Biochemist: The target is UPF0102 protein GLO73106DRAFT_00008350, from an unclassified Gloeocapsa.

Target sequence: MDSIGELGEKFVAQCLENKGWKILHHRWYCPWGEIDLIAYSQLLGDQIAFIEVKTRRKYNWDLNGLLAITPSKQAKLWKTAATFLSQYPELADHPCRFDVALVTYTPGYQFTLQEYLEAAFQ

Starting minibinder: MKNLNFKFKEFKFGPRKFKVYLLELPKNGYIEIVIISSKESITASVALALGNSKDEKEYKVIDFSEKFKTEEEALEKGIEEVIKILEKL

Backbone model:
């Protein structure tokens, strides 16, 4: 049974596939941490995207704080991505970026891609 | 004397350079030294992954608090830690 976060990640994956991305991995992990989605786009110049997916119930709260990635989390994501590329050397020279997706849902699991930030940090 | 045969890869994310030294262990385990260099600092970390199944994986991470003057000093620190880990395996 999939958690709500896993369903949100699958929703983002489908959104990316509809835009021509290939999903290389879902929940790729190593000792440093985990990356929710890893995607590839030939159309965007062999672009690799490492995507953090935030899944939240739809509310009236301030969403700006939900999109932020702390310096500590950024460091973990950098090291996780570096380990991934060391294990997939055919991808190592591709341009890479870190994206953040905010997904909101209502009862019945109707998902909306509320925000997608390309290259959210470096 | 131990002979440590690291695989080496170098990556760049924005203003940061990553040097990754990977030592493979039996059953798809590994030890990895990651050195991150920027204008401001040079840091080092070591990770250990043991086990070859999702439910049996054992991870250990050591982030050194020290800022190093050179990548060579960072690597020496990482290798020192790798040797300590190997002695306990």
């Amino acid at each position: 049974m999939d958690s709500i976060g896993e369903l949100g990640e699958k929703f983002v994956a489908q959104c990316l596939e509809n835009k021509g991305w290939k999903i290389l991995h879902h929940r790729w992990y190593c000792p440093w941490g985990e990356i929710d989605l890893i995607a590839y786009s030939q159309l965007l110049g062999d672009q690799i995207a490492f995507i953090e997916v935030k899944t939240r119930r739809k509310y009236n709260w301030d969403l700006n704080g939900l999109l932020a990635i702390t310096p500590s989390k950024q460091a973990k994501l950098w090291k996780t991505a570096a380990t991934f590329l060391s294990q997939y050397p055919e991808l190592a020279d591709h341009p890479c970026r870190f994206d953040v997706a905010l997904v909101t849902y209502t009862p019945g699991y109707q998902f909306t891609l509320q925000e997608y930030l390309e290259a959210a940090f470096q | 004397m131990k002979n440590l045969n690291f695989k080496f890869k170098e990556f760049k994310f924005g203003p940061r350079k990553f040097k990754v030294y990977l030592l493979e262990l039996p059953k798809n385990g590994y030890i990895e030294i990651v050195i991150i260099s920027s204008k401001e600092s040079i840091t080092a970390s070591v990770a250990l992954a043991l086990g070859n199944s999702k439910d049996e994986k054992e991870y250990k991470v050591i982030d050194f608090s020290e800022k190093f003057k050179t990548e060579e000093e960072a690597l020496e620190k990482g290798i020192e830690e790798v040797i300590k880990i190997l002695e306990k395996l």

Structural biologist: All the structures and outcomes here are computed predictions, untested by experiment.

Biochemist: The first step is V34S. Binder V34, on strand 3, rests against target W32 and K79. True or false: predicted binding changes very little.

Structural biologist: False; it deteriorates, so the starting design remains the current lead. Serine only grazes W32 and loses K79. It is probably too small and polar to replace valine's nonpolar packing.

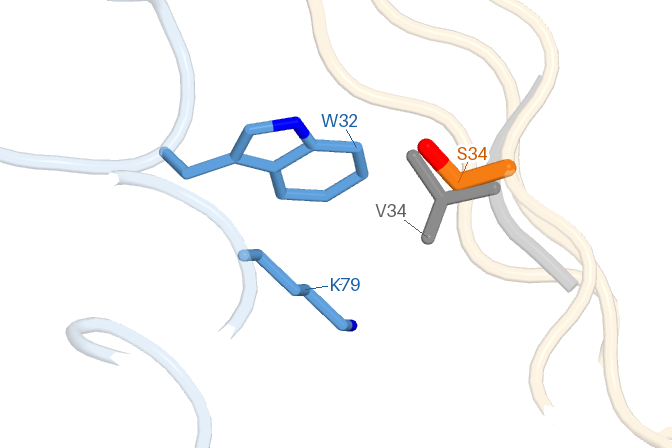
V34S beside target W32 and K79, with the old side chain gray, the new one orange and target residues blue. Only one of the repeated predictions is pictured each time, with dashes for its possible hydrogen bonds; a bond that most other predictions lack is treated as absent in the text.

Biochemist: Binder L22, on strand 2, makes no consistent contact with the target. True or false: L22Q would cost some binding.

Structural biologist: False; predicted binding is retained. Glutamine doesn't engage the target either, which likely explains the indifference. The current lead keeps leucine.

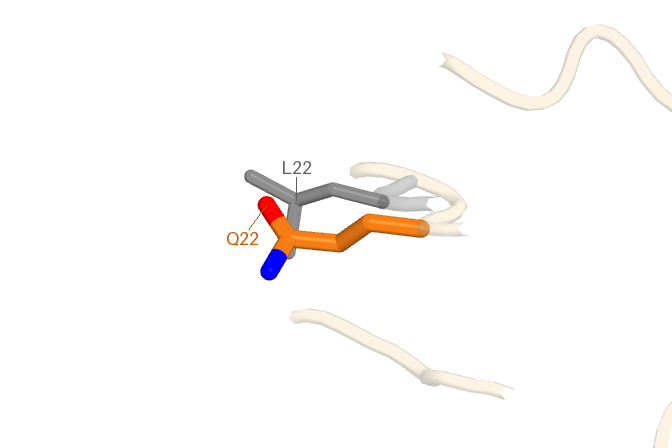
L22Q, with no target residue near enough to draw.

Biochemist: On strand 3, binder Y30 lies against target P31. With Y30D, would the binder hold on more firmly?

Structural biologist: No, far less firmly in the prediction, and tyrosine stays. The variant can't be placed reliably, so its contacts are unknown. Aromatic rings pack well against proline, and a short, charged aspartate is presumably a poor substitute.

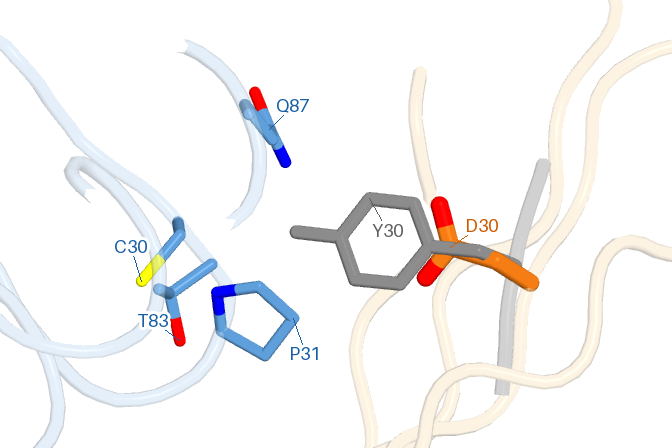
Y30D with target C30, P31, T83 and Q87.

Biochemist: Binder F11, on strand 1, touches target helix residues A82, L85 and S86. True or false: F11I makes little difference.

Structural biologist: True, as modelled, and it isn't adopted. Isoleucine loses S86 but still covers A82 and L85, suggesting that this patch doesn't require an aromatic ring.

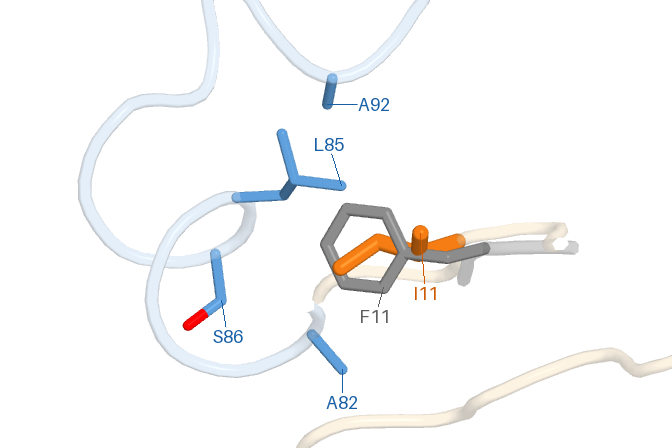
F11I with target A82, L85, S86 and A92.

Biochemist: Binder S45, on strand 4, meets target W32. Would S45E cost some binding?

Structural biologist: No, computed binding holds level, and serine stays. Glutamate touches W32 and forms a salt bridge with target K79. However, binder D63 loses its own bridge to that lysine, and binder Y59 loses target Y29, so gains and losses may cancel.

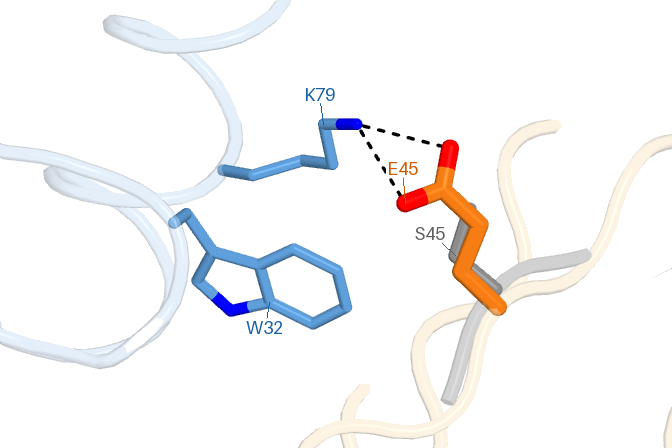
S45E with target W32 and K79.

Biochemist: Back to binder F11, against target A82, L85 and S86. Would F11H give a firmer hold?

Structural biologist: Yes, a firmer one is predicted, and F11H enters the current lead. Histidine still packs against A82 and L85, while hydrogen bonding to S86 and the backbone of A82. Binder F18 also gains contact with A82. The hydrogen bonds, which neither phenylalanine nor isoleucine side chains can offer, plausibly supply the advantage.

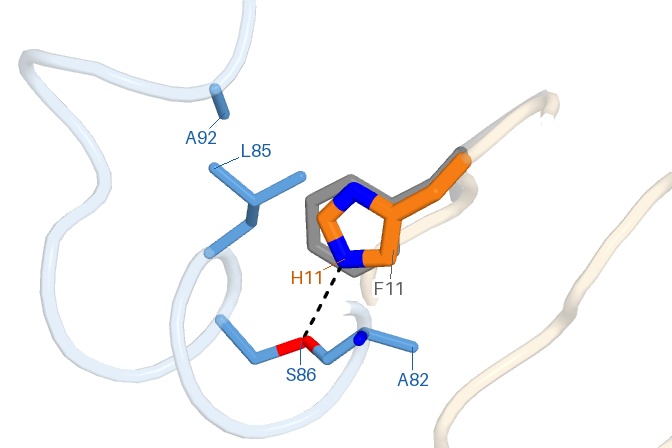
F11H with target A82, L85, S86 and A92.

Biochemist: Binder Y59, on strand 5, spans target Y29, C30 and P31. True or false: compared with the current lead, Y59L changes binding very little.

Structural biologist: True, by prediction, so tyrosine remains. Leucine gives up C30 but keeps Y29 and P31, which seems to be enough nonpolar contact.

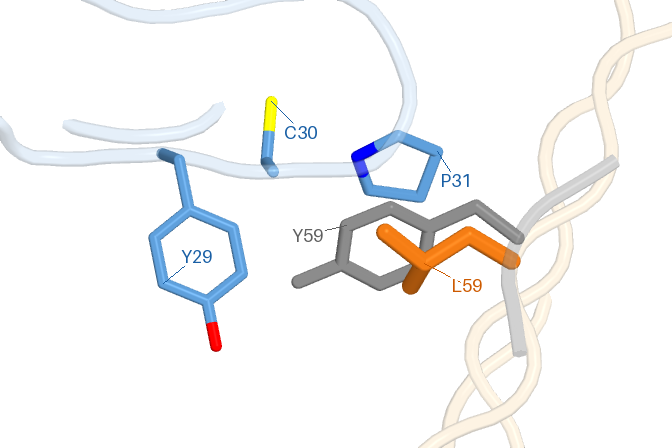
Y59L with target Y29, C30 and P31.

Biochemist: Binder F13, on strand 1, nestles among target W78, A81, A82, L85 and F98. True or false: F13Y would sacrifice some binding.

Structural biologist: True; the predicted loss is large, and the change is dropped. Tyrosine touches only target W78 and C96. Its hydroxyl probably finds neither room nor a polar partner in this hydrophobic pocket, displacing the ring.

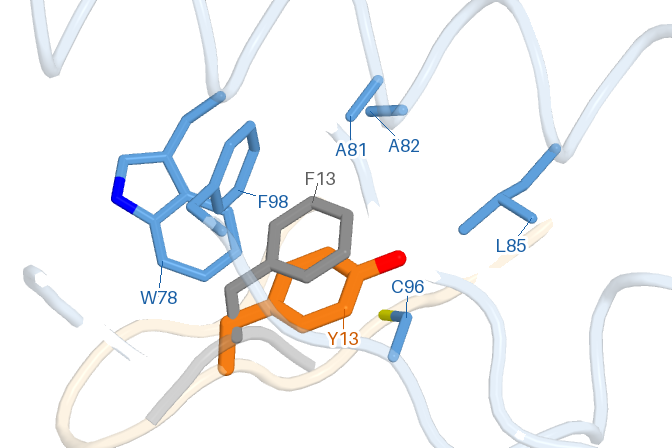
F13Y with target W78, A81, A82, L85, C96 and F98.

Biochemist: With F13T in that same pocket, would the binder grip more tightly?

Structural biologist: No, the modelled grip is far weaker, so phenylalanine stays. Threonine reaches only target W78, and binder R16 loses its packing against that residue. Such a small side chain likely leaves the pocket mostly empty.

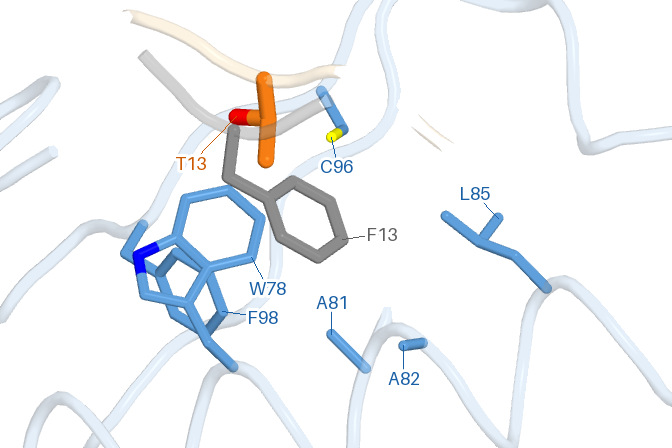
F13T with target W78, A81, A82, L85, C96 and F98.

Biochemist: Binder V46, on strand 4, just brushes target W32. True or false: V46W leaves binding much the same.

Structural biologist: False; computed binding deteriorates, and valine is kept. Tryptophan makes the same glancing contact, so the contacts don't explain the loss.

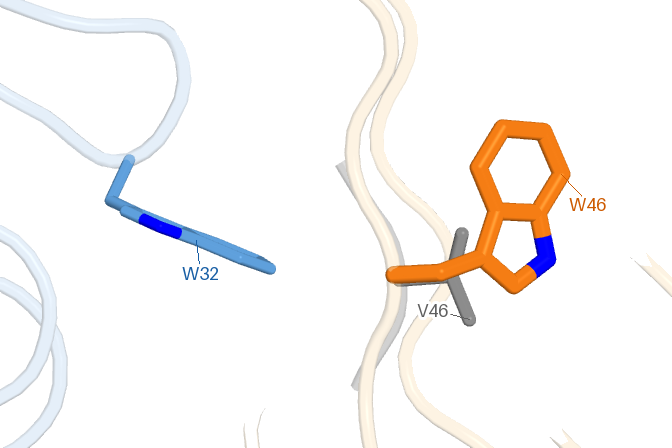
V46W with target W32.

Biochemist: Return to binder F13, in the pocket running from target W78 to F98. Would F13W cost binding?

Structural biologist: Yes, binding is predicted to fall, though less than with tyrosine or threonine, and the current lead stands. Tryptophan keeps phenylalanine's partners, but binder F18 loses target A82. The larger ring may satisfy the pocket's chemistry while crowding its neighbour.

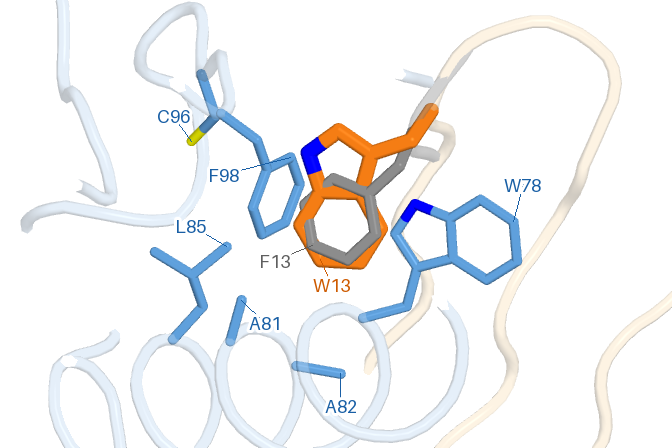
F13W with target W78, A81, A82, L85, C96 and F98.

Biochemist: Y59M replaces the binder tyrosine lying across target Y29, C30 and P31. Would that hold more firmly?

Structural biologist: No, about as firmly as before in the model, and it isn't carried forward. Methionine meets the same residues, its flexible nonpolar chain apparently standing in for the ring.

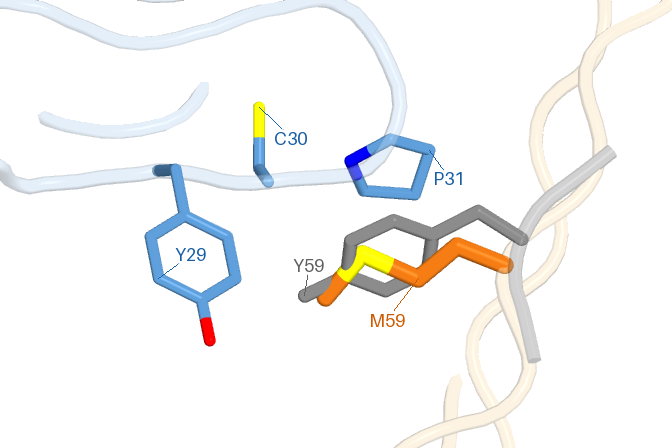
Y59M with target Y29, C30 and P31.

Biochemist: True or false: Y59W, on that same patch, hardly alters binding.

Structural biologist: True; expected binding is similar, and tyrosine stays. Tryptophan also covers target Y29, C30 and P31. Taken with leucine and methionine, it suggests that this surface accepts sizeable hydrophobic groups of various shapes.

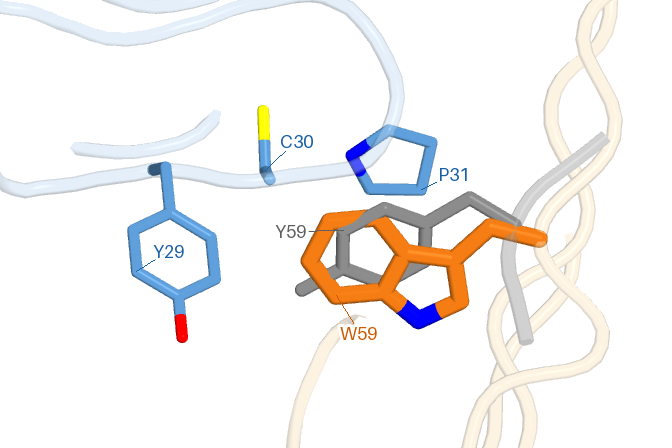
Y59W with target Y29, C30 and P31.

Biochemist: Binder R16, on strand 2, leans on target W78 and hydrogen bonds to the backbone of target Q122. True or false: R16K would cost some binding.

Structural biologist: True, binding is lost in the prediction, so arginine remains. Lysine keeps the W78 contact but not the hydrogen bond. Both are positively charged, so arginine's reach and branched hydrogen-bonding group are probably what matter.

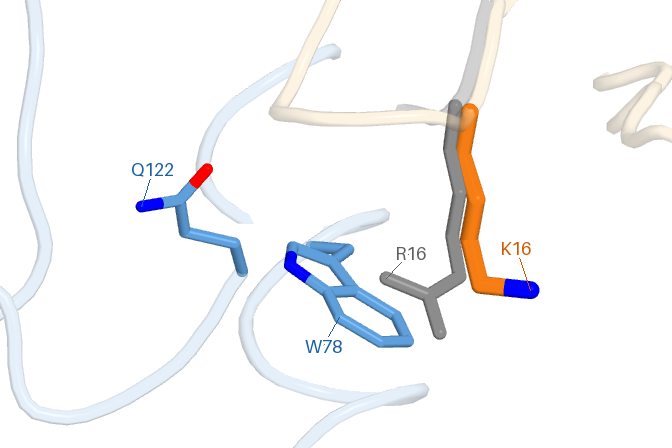
R16K with target W78 and Q122.

Biochemist: Take binder Y30 again, against target P31. Would Y30V strengthen the hold?

Structural biologist: No, the computed hold is weaker, and the change is set aside. Valine has no lasting target contact, and binder Y59 loses target C30, although binder V20 and E32 gain packing against target A82 and W32, respectively. As with aspartate, the likely problem is losing a ring that reaches P31.

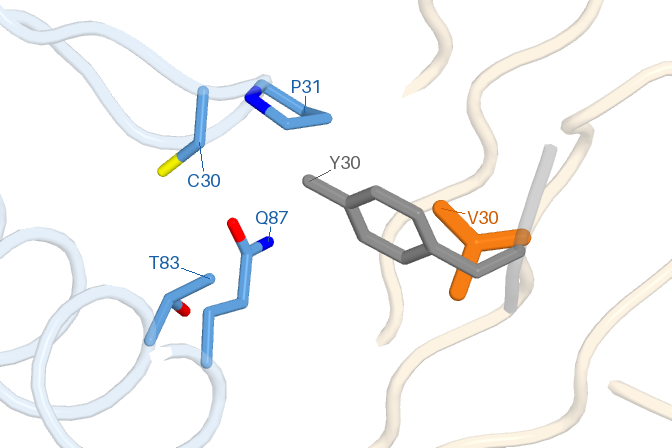
Y30V with target C30, P31, T83 and Q87.

Biochemist: Binder A47, on strand 4, sits against target loop residues P31 and W32. True or false: A47G changes binding very little.

Structural biologist: False; predicted binding improves, and A47G joins the current lead. Glycine only skims those residues, while binder V20 gains packing against target A82, and binder E32 against target W32. Removing the methyl group may let the sheet settle closer. Those same gains accompany Y30V, though, so they don't guarantee an improvement.

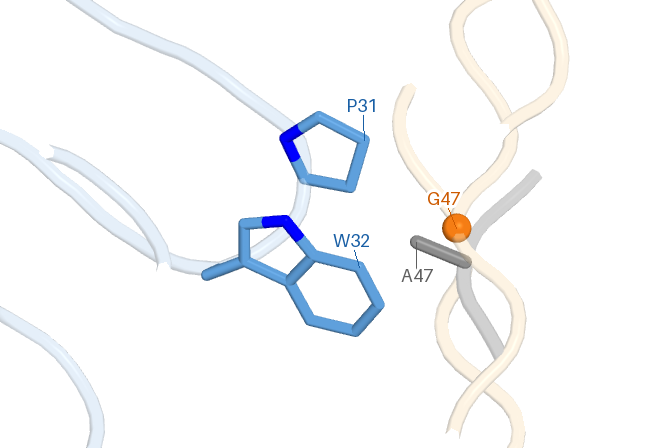
A47G with target P31 and W32.

Biochemist: Which design comes out best overall?

Structural biologist: The one carrying F11H and A47G. It is predicted to bind far better than the starting design, and its interface is modelled with confidence.

Final sequence: MKNLNFKFKEHKFGPRKFKVYLLELPKNGYIEIVIISSKESITASVGLALGNSKDEKEYKVIDFSEKFKTEEEALEKGIEEVIKILEKL

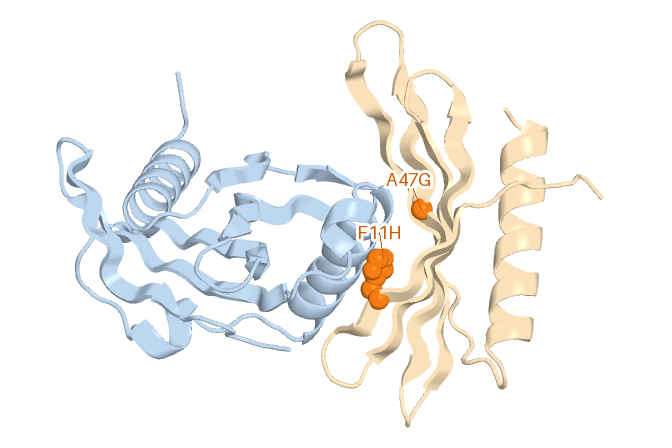
The final complex, with the target pale blue, the binder pale orange and the side chains that differ from the start as orange spheres.

Biochemist: So what does this target want from a binder?

Structural biologist: The predictions favor a sheet that covers both the target's helix, from W78 to Q87, and its loop at P31 and W32.

Against the helix, they favor phenylalanine at binder position 13 to fit the hydrophobic pocket, histidine at 11 to combine packing with hydrogen bonds, and arginine at 16 to reach the backbone of target Q122. Around the loop, they favor tyrosine at binder position 30, nonpolar valine at 34 and tiny glycine at 47, while position 59 accepts various large hydrophobic side chains. Binder E32 hydrogen bonds to target W32 and T83, and binder D63 pairs with target K79, though no step changes either binder residue.

The predictions argue against shrinking, enlarging or adding a hydroxyl to binder F13, shortening Y30, or placing serine at 34, lysine at 16 or tryptophan at 46. They also suggest that a new salt bridge offers little when it displaces an existing one.